# Nanobody design against a carrier domain-containing protein

Target, a carrier domain-containing protein: MTDRPHINDAVKRLVVRESRISVDPGTIDDLEPLNGDLLRVNSLGFLGMLVRLEDELDVMLPDDIFAGRAFTTVADLVDVVVDLVKEES

Starting nanobody (numbered sequentially, like the target): QVQLVESGGGLVRTGGSLRLSCAASGSVSGFSAFKWYRQAPGLQREWIATIVSGVSPDYASSVEGRFTGSRENEETVYLYLNNLEPEDTAVYYCEVTDVRSGVSYWGQGTQVTVSS

A model of the two together, with the target as the first chain:
């Protein structure tokens, strides 16, 4: 079952992997900036991470996921993915 | 097939500013990354910026703080060149890559010349 806790965990694991840091993903704050002092998800890495997230969750993110949106924090990304999964179920 | 056209280059004095644009002649997905490069005479091509939808652009250290990238829409990006120096003289190129397919397209470049 793909629910918010599962999506949150997947996103946190992927942002730690992309940032190449030694941090327990479970300790990442939901409001942590994607590219800041702790996490280092740069712009190209962000797109690559989304493709990995599609594979891990077995979902297809629509091309218009970006329309009118800015992704600054972990929660920004989790919220969008949760909404998309709910709409498809 | 996508074709990219850069424009906005020209001759400016040291300390001047320019806005470069890169416009695609076809559909470009939101999962595409636009990159700016430049090549000065006799030097290798240098990456200077990456612009994607939804997050802030990335910059090479040589231009950070002076250049700002933005995405107008899925098919058009800008590069604002501020506080230009003679060392910024180069042909500026745009590249777009679809991250899912790996397919890339390049523009033919626009000349920027900075006089002292």
């Amino acid at each position: 079952m793909t629910d918010r806790p599962h999506i949150n965990d997947a996103v946190k694991r992927l942002v730690v992997r992309e940032s190449r840091i030694s941090v327990d993903p479970g300790t990442i704050d939901d409001l942590e900036p994607l590219n800041g002092d702790l996490l280092r998800v740069n712009s190209l890495g962000f797109l690559g991470m989304l493709v990995r997230l599609e594979d891990e969750l077995d979902v297809m993110l629509p091309d218009d996921i970006f329309a009118g949106r800015a992704f600054t924090t972990v929660a920004d990304l989790v919220d969008v993915v949760v909404d998309l999964v709910k709409e498809e179920s | 097939q996508v074709q990219l056209v850069e424009s906005g280059g020209g001759l400016v004095r040291t300390g001047g500013s320019l806005r470069l644009s890169c416009a695609a002649s076809g559909s470009v997905s939101g999962f595409s990354a636009f990159k700016w490069y430049r090549q000065a005479p006799g030097l290798q091509r240098e990456w200077i910026a990456t612009i994607v939808s939804g997050v802030s652009p990335d910059y090479a250290s040589s231009v950070e703080g002076r250049f700002t990238g933005s995405r107008e829409n899925e098919e058009t990006v800008y590069l604002y060149l501020n506080n230009l120096e003679p060392e910024d003289t180069a042909v500026y190129y745009c590249e777009v890559t679809d991250v899912r397919s790996g397919v890339s397209y390049w523009g033919q470049g626009t000349q920027v010349t900075v006089s002292s």

All structures here are computed, and the effect of each mutation is inferred from how a model rates the interface rather than from measurement.

1. The first variant changes the binder's serine 56 to leucine, aspartate 58 to glutamine and arginine 100 to lysine. Predicted affinity is much lower than for the starting design, which remains the reference. In that design, Asp58 in CDR2 hydrogen bonds to the side chain and backbone of the target's Ser43, which Ser56 only grazes. Arg100 in CDR3 forms salt bridges with the target's Glu54 and Asp63 and hydrogen bonds to the backbone of Leu61. Glutamine removes a charge, and lysine keeps one but offers fewer hydrogen bonding groups than arginine. Either could matter, but the variant has no reliable modelled placement to show which.

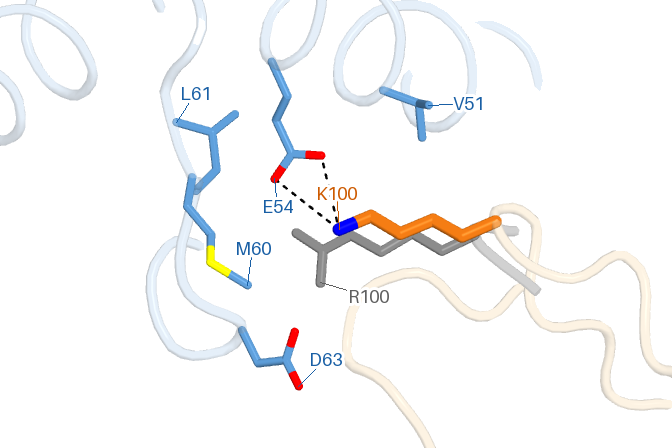
Arginine 100 to lysine near the target's Glu54, Leu61 and Asp63, with the old side chain in gray, the new one in orange and target residues in blue. Dashes in these pictures mark polar contacts in a single prediction; the description keeps to bonds found in a majority of the models.

2. Mutating phenylalanine 31 to tyrosine, valine 55 to asparagine and aspartate 58 to serine has a strongly negative predicted effect. In the reference, Phe31 in CDR1 lies against the target's Leu50, Leu61, Asp63, Ile65 and Phe66, while Val55 in CDR2 meets Ser43, Phe46 and Phe71. The variant adds polarity to both largely hydrophobic sites and shortens the side chain that bonds to the target's Ser43. The model cannot dock it with confidence, and no single mutation can be blamed.

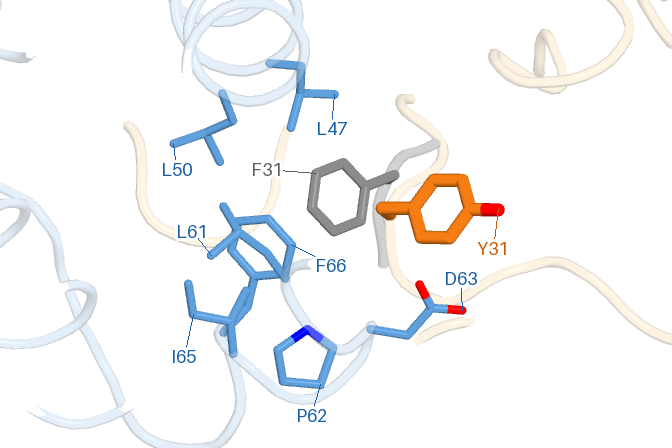
Phenylalanine 31 to tyrosine, overlaid on the reference pose near the target's Leu50, Leu61 and Phe66.

3. Glycine 54 to alanine and serine 56 to proline, both in CDR2, are together expected to help, and this variant becomes the reference. Ala54 keeps glycine's backbone hydrogen bond with the target's Phe71 and adds packing against Phe66 and Phe71. Pro56, like the serine, only brushes the target's Ser43. Elsewhere, the binder's Gly30 gains a backbone hydrogen bond to the target's Asp63, although the binder's Glu74 comes near that same acid and Phe31 loses contact with Ile65. A methyl group filling space by the aromatic rings and a proline stiffening the loop are both plausible sources of the gain.

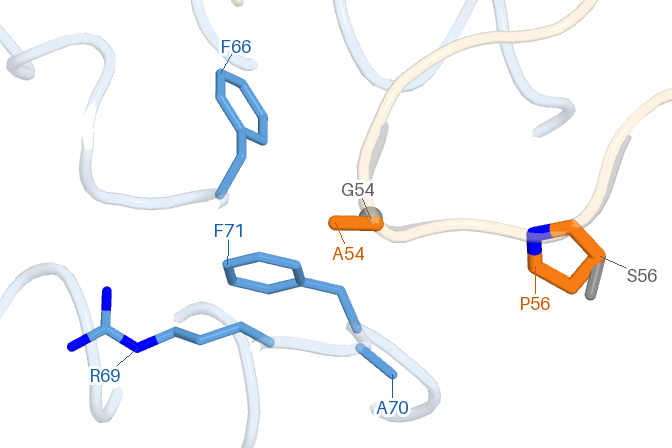
Glycine 54 to alanine and serine 56 to proline, with the target's Phe66, Arg69, Ala70 and Phe71.

4. Serine 53 to asparagine leaves predicted affinity about the same. Both side chains rest against the target's Phe66, and the amide finds no new hydrogen bond. This CDR2 position appears to tolerate either small polar residue, and the reference keeps serine.

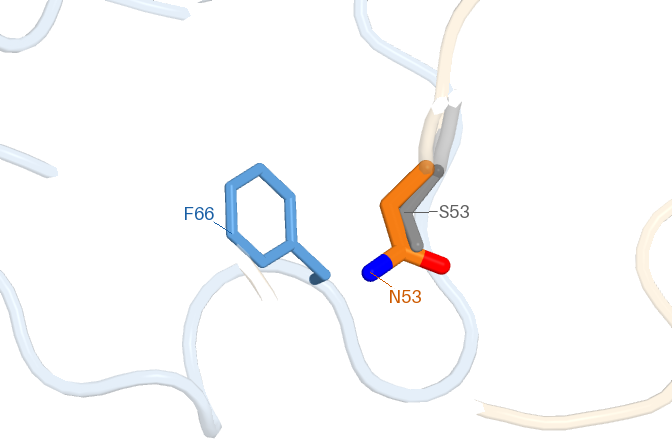
Serine 53 to asparagine beside the target's Phe66.

5. This variant combines valine 52 to tyrosine, aspartate 58 to glutamine and arginine 100 to valine. The predicted effect is strongly negative, and no dependable complex emerges. In the reference, Val52 in CDR2 sits against the target's helical residues Ser43 and Leu47, where a tyrosine ring may not fit. Valine at binder position 100 can make neither arginine's salt bridge to the target's Glu54 nor its hydrogen bond to Leu61. With Asp58 also replaced, there are several possible causes.

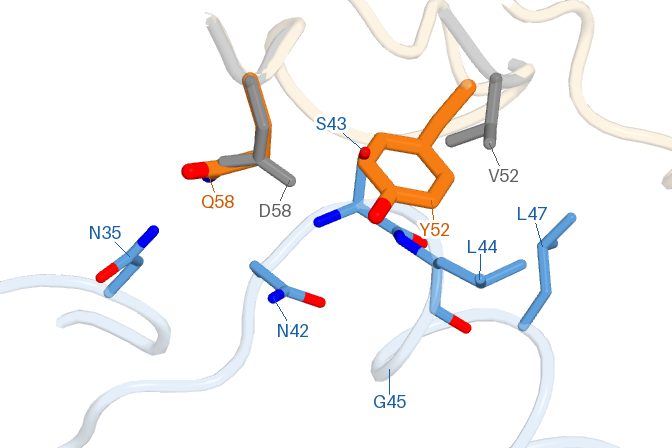
Valine 52 to tyrosine and aspartate 58 to glutamine, overlaid on the reference pose near the target's Asn42, Ser43 and Leu47.

6. Valine 52 to isoleucine, on its own, is expected to hurt badly. Ile52 keeps the contacts with the target's Ser43 and Leu47 and also reaches Phe46. The binder's Gly30 loses its hydrogen bond to the target's Asp63, and the binder's Glu74 moves away from that residue. These contacts do not readily explain so large a drop. One possibility is that valine already fills the space, so that an extra carbon disturbs how the loops sit.

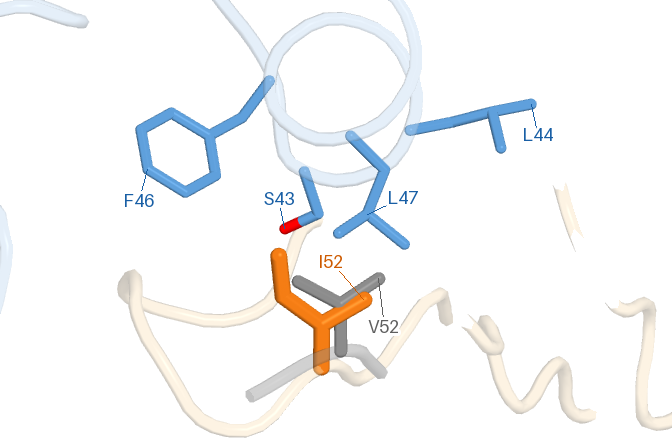
Valine 52 to isoleucine against the target's Ser43, Phe46 and Leu47.

7. With serine 29 changed to aspartate and alanine 54 to phenylalanine, predicted affinity is far lower. Ser29 in CDR1 scarcely meets the target's Asp63, whereas Asp29 presses a negative charge against it. Phe54 extends its packing to the target's Phe46 and Leu47 but loses the backbone hydrogen bond with Phe71. The binder's Phe31 and Ser53 both lose the target's Phe66, and Phe31 picks up Val51. Charge repulsion and crowding by the new ring could each contribute.

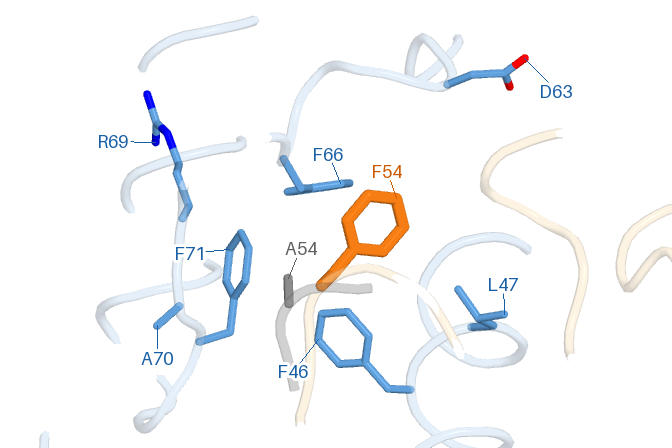
Alanine 54 to phenylalanine among the target's Phe46, Leu47, Phe66 and Phe71.

8. Phenylalanine 31 to histidine, threonine 50 to isoleucine and aspartate 58 to alanine have a large negative predicted effect. The variant gives no trustworthy pose, so only the old contacts are informative. Histidine is smaller and more polar than the ring that lies on the target's Leu50, Leu61 and Phe66, and alanine cannot reproduce Asp58's hydrogen bonds to Ser43. The binder's Thr50 has only marginal contact with the target's Ser43 and Leu44, so the role of its replacement is unclear.

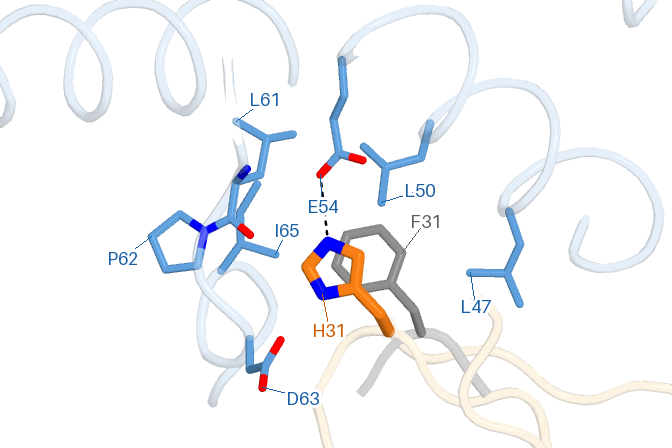
Phenylalanine 31 to histidine near the target's Leu47, Leu50 and Leu61.

9. Changing aspartate 58 to threonine and arginine 100 to proline makes predicted affinity much lower, with no convincing placement on the target. Threonine can hydrogen bond, but may be a poor substitute for a carboxylate at the target's Ser43. Proline has neither the charge nor the reach to engage the target's Glu54 and Leu61, and may also distort CDR3.

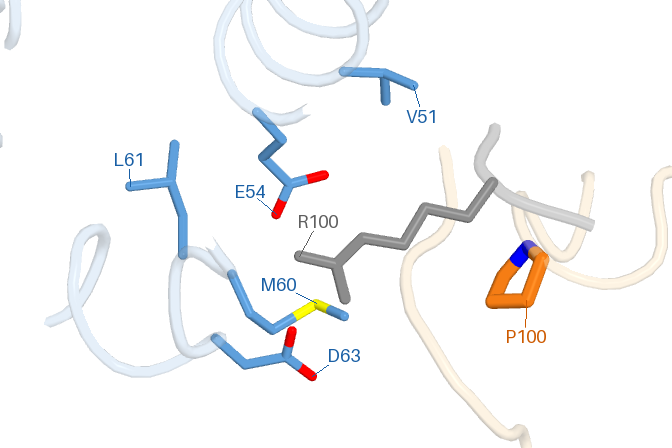
Arginine 100 to proline, overlaid on the reference pose near the target's Glu54 and Leu61.

10. The next variant carries serine 29 to tryptophan, phenylalanine 31 to lysine and serine 53 to asparagine. It is expected to bind far more weakly than the reference. Trp29 finds no consistent contact, and Asn53 leaves the target's Phe66 for a faint touch on Phe46. Lys31 also gives up Phe66, packing instead on the target's Leu50 and Val51 and taking up a salt bridge with Glu54 and a hydrogen bond to the Leu61 backbone. The binder's Arg100 loses its own bond to Leu61 and gains contact with the target's Val51 and a salt bridge to Asp55. The new ion pairs seem not to repay the lost aromatic packing, though the mutations are not separated here.

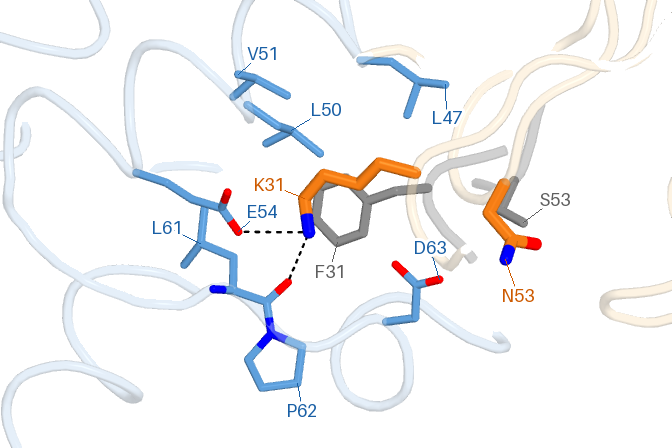
Phenylalanine 31 to lysine and serine 53 to asparagine, with the target's Leu50, Val51, Glu54 and Leu61.

11. Phenylalanine 31 to leucine, alanine 54 to glycine and aspartate 58 to glutamate are expected to hurt considerably. Leu31 still meets the target's Leu50 and Phe66 but not Leu61. Gly54 retains the backbone bond to the target's Phe71 without alanine's packing. Glu58 keeps the hydrogen bond to the backbone of the target's Ser43 but not to its side chain. The binder's Gly30 also loses its bond to the target's Asp63, while Lys35 gains contact with Leu44. Each mutation is conservative, yet each gives something up, and the losses may add together.

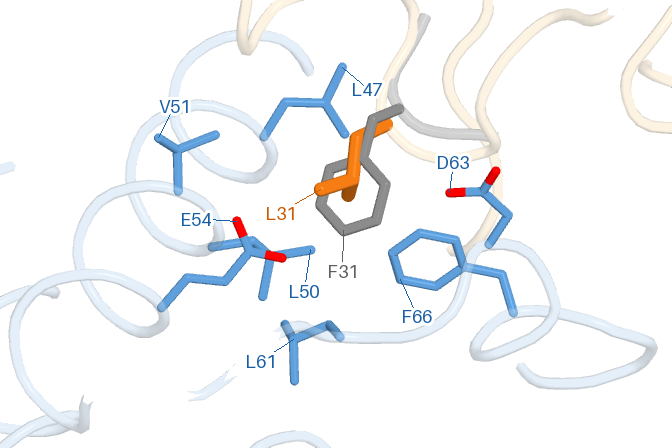
Phenylalanine 31 to leucine near the target's Leu50, Leu61 and Phe66.

12. Arginine 100 to threonine is the only mutation in this variant, and its predicted effect is strongly negative. The model no longer settles on a credible complex. Threonine is short and neutral, so it cannot be expected to pair with the target's Glu54 while reaching the Leu61 backbone. This result isolates Arg100 as important, and suggests that its loss may have been enough to undo variants 1, 5 and 9.

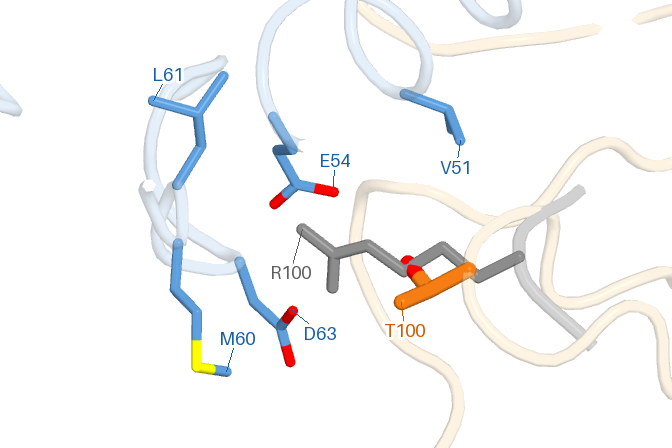
Arginine 100 to threonine near the target's Glu54, Leu61 and Asp63.

13. For alanine 33 to serine, aspartate 58 to serine and arginine 100 to tyrosine, predicted affinity is far lower and the binding mode is uncertain. Ala33 in CDR1 lightly touches the target's Leu44 and Leu47, which are unpromising neighbors for a hydroxyl. Ser58 lacks the carboxylate that bonds to the target's Ser43. Tyr100 has length but no positive charge for the target's Glu54, so its result fits the other replacements of Arg100.

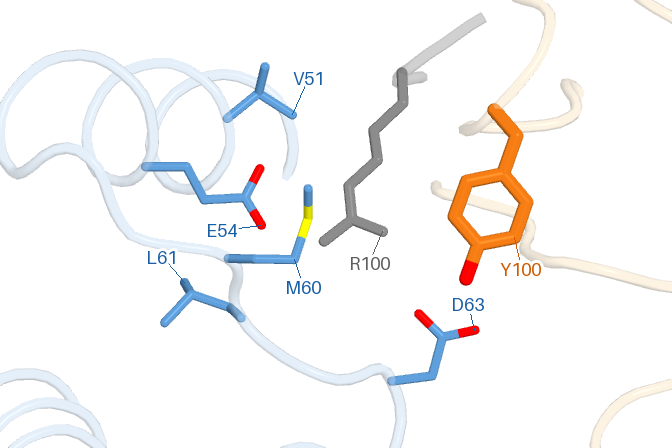
Arginine 100 to tyrosine, overlaid on the reference pose near the target's Glu54 and Leu61.

14. Valine 55 to tyrosine raises predicted affinity, and the variant becomes the reference. Tyr55 keeps valine's contacts with the target's Ser43, Phe46 and Phe71 and extends to the loop residues Leu34, Val41 and Asn42. It also hydrogen bonds to the backbone of Val41. The gain belongs to this mutation alone, probably because the ring covers hydrophobic surface beyond valine's reach while the hydroxyl finds a polar partner.

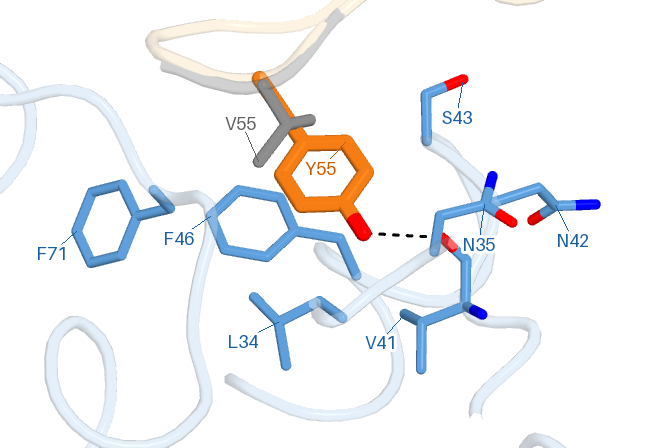
Valine 55 to tyrosine among the target's Leu34, Val41, Asn42, Ser43, Phe46 and Phe71.

15. Phenylalanine 31 to tyrosine, alanine 33 to valine and valine 99 to phenylalanine have a positive predicted effect, and all are carried into the new reference. Tyr31 keeps the packing on the target's Leu50 and Phe66, adds Leu47 and Asp63, and now meets Leu61 through a hydrogen bond to its backbone. Val33 turns a slight touch on the target's Leu44 into real packing. In CDR3, where Val99 meets only the target's Leu47, Phe99 spreads along the helix over Leu44, Leu47, Gly48 and Val51. Glycine's lack of a side chain plausibly leaves room for the ring. The binder's Pro56 gains a backbone hydrogen bond to the target's Ser43, while Gly30 and Glu74 both disengage from Asp63. The credit cannot be divided, but Tyr31 is evidently acceptable here, which points toward the other mutations as the trouble in variant 2.

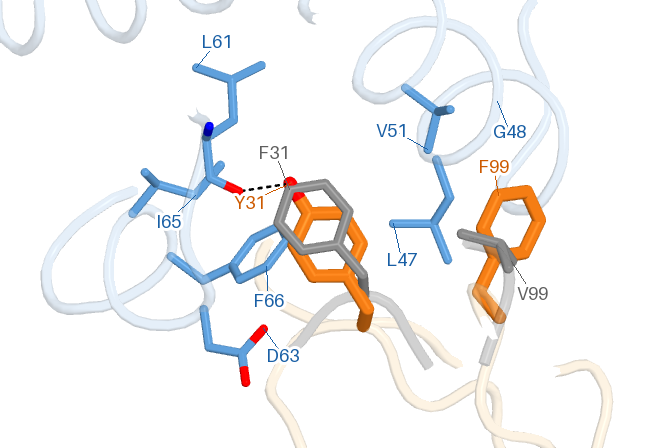
Phenylalanine 31 to tyrosine and valine 99 to phenylalanine, with the target's Leu47, Gly48, Val51, Leu61 and Phe66.

16. Tyrosine 55 to aspartate is expected to hurt severely, so tyrosine stays. Asp55 touches and hydrogen bonds to the target's Ser43 but loses Leu34, Val41, Asn42, Phe46 and Phe71. The whole binder shifts: Ser29 and Gly30 engage the target's Asp63, and Tyr31 gains Val51 while losing Leu47, Asp63 and the Leu61 hydrogen bond. A short, charged side chain appears unable to hold this mostly hydrophobic site.

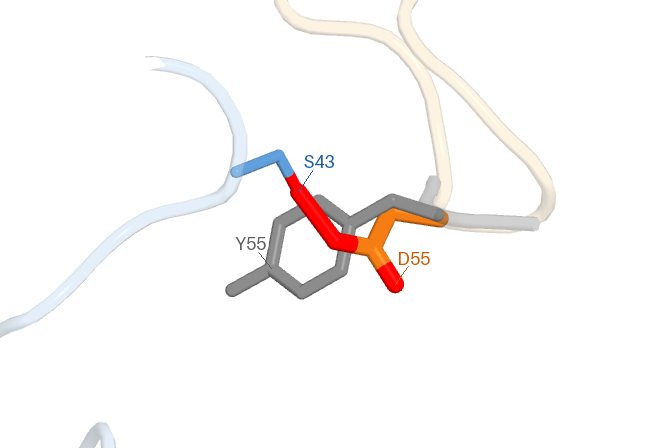
Tyrosine 55 to aspartate beside the target's Ser43, with the previous binder overlaid on the new pose.

The best design is variant 15, which has a confidently modelled interface and much higher predicted affinity than the start. It carries Tyr31, Val33, Ala54, Tyr55, Pro56 and Phe99.

Final sequence: QVQLVESGGGLVRTGGSLRLSCAASGSVSGYSVFKWYRQAPGLQREWIATIVSAYPPDYASSVEGRFTGSRENEETVYLYLNNLEPEDTAVYYCEVTDFRSGVSYWGQGTQVTVSS

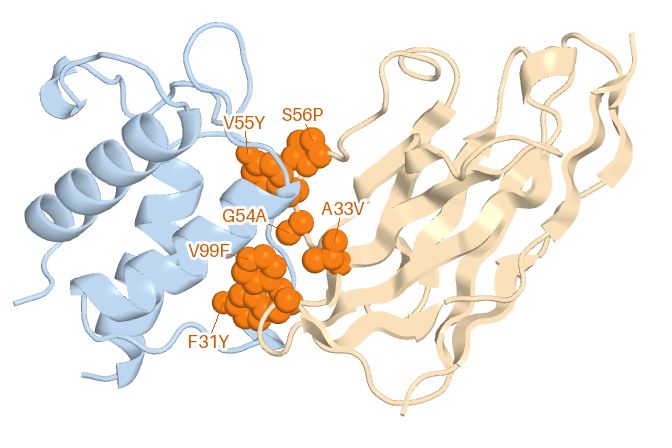
The final complex, with the target in pale blue, the binder in pale orange and side chains that differ from the start as orange spheres.

Against this target, the predictions favor broad hydrophobic coverage flanked by specific polar contacts. The best-supported choices on the binder are arginine at 100, for the target's Glu54 and the Leu61 backbone, and tyrosine at 55, for the site around Val41, Phe46 and Phe71. They also favor an aromatic ring at binder position 31 over the target's Leu50 and Phe66, valine at 33 and phenylalanine at 99 along the helix bearing Leu44 and Leu47, and alanine at 54 with proline at 56, although these were only assessed in combination. Asp58 is worth keeping for the target's Ser43, since every variant without it fares much worse, but it was never changed alone. Binder position 53 accepts serine or asparagine.

The predictions disfavor replacing Arg100, enlarging Val52 even to isoleucine, and putting a short acidic side chain at 55. Less certainly, they disfavor a bulky ring at binder position 54, histidine, lysine or leucine at 31, and an acid at 29 facing the target's Asp63. Added bulk appears to help where it reaches uncovered surface and leaves the binder's main hydrogen bonds in place.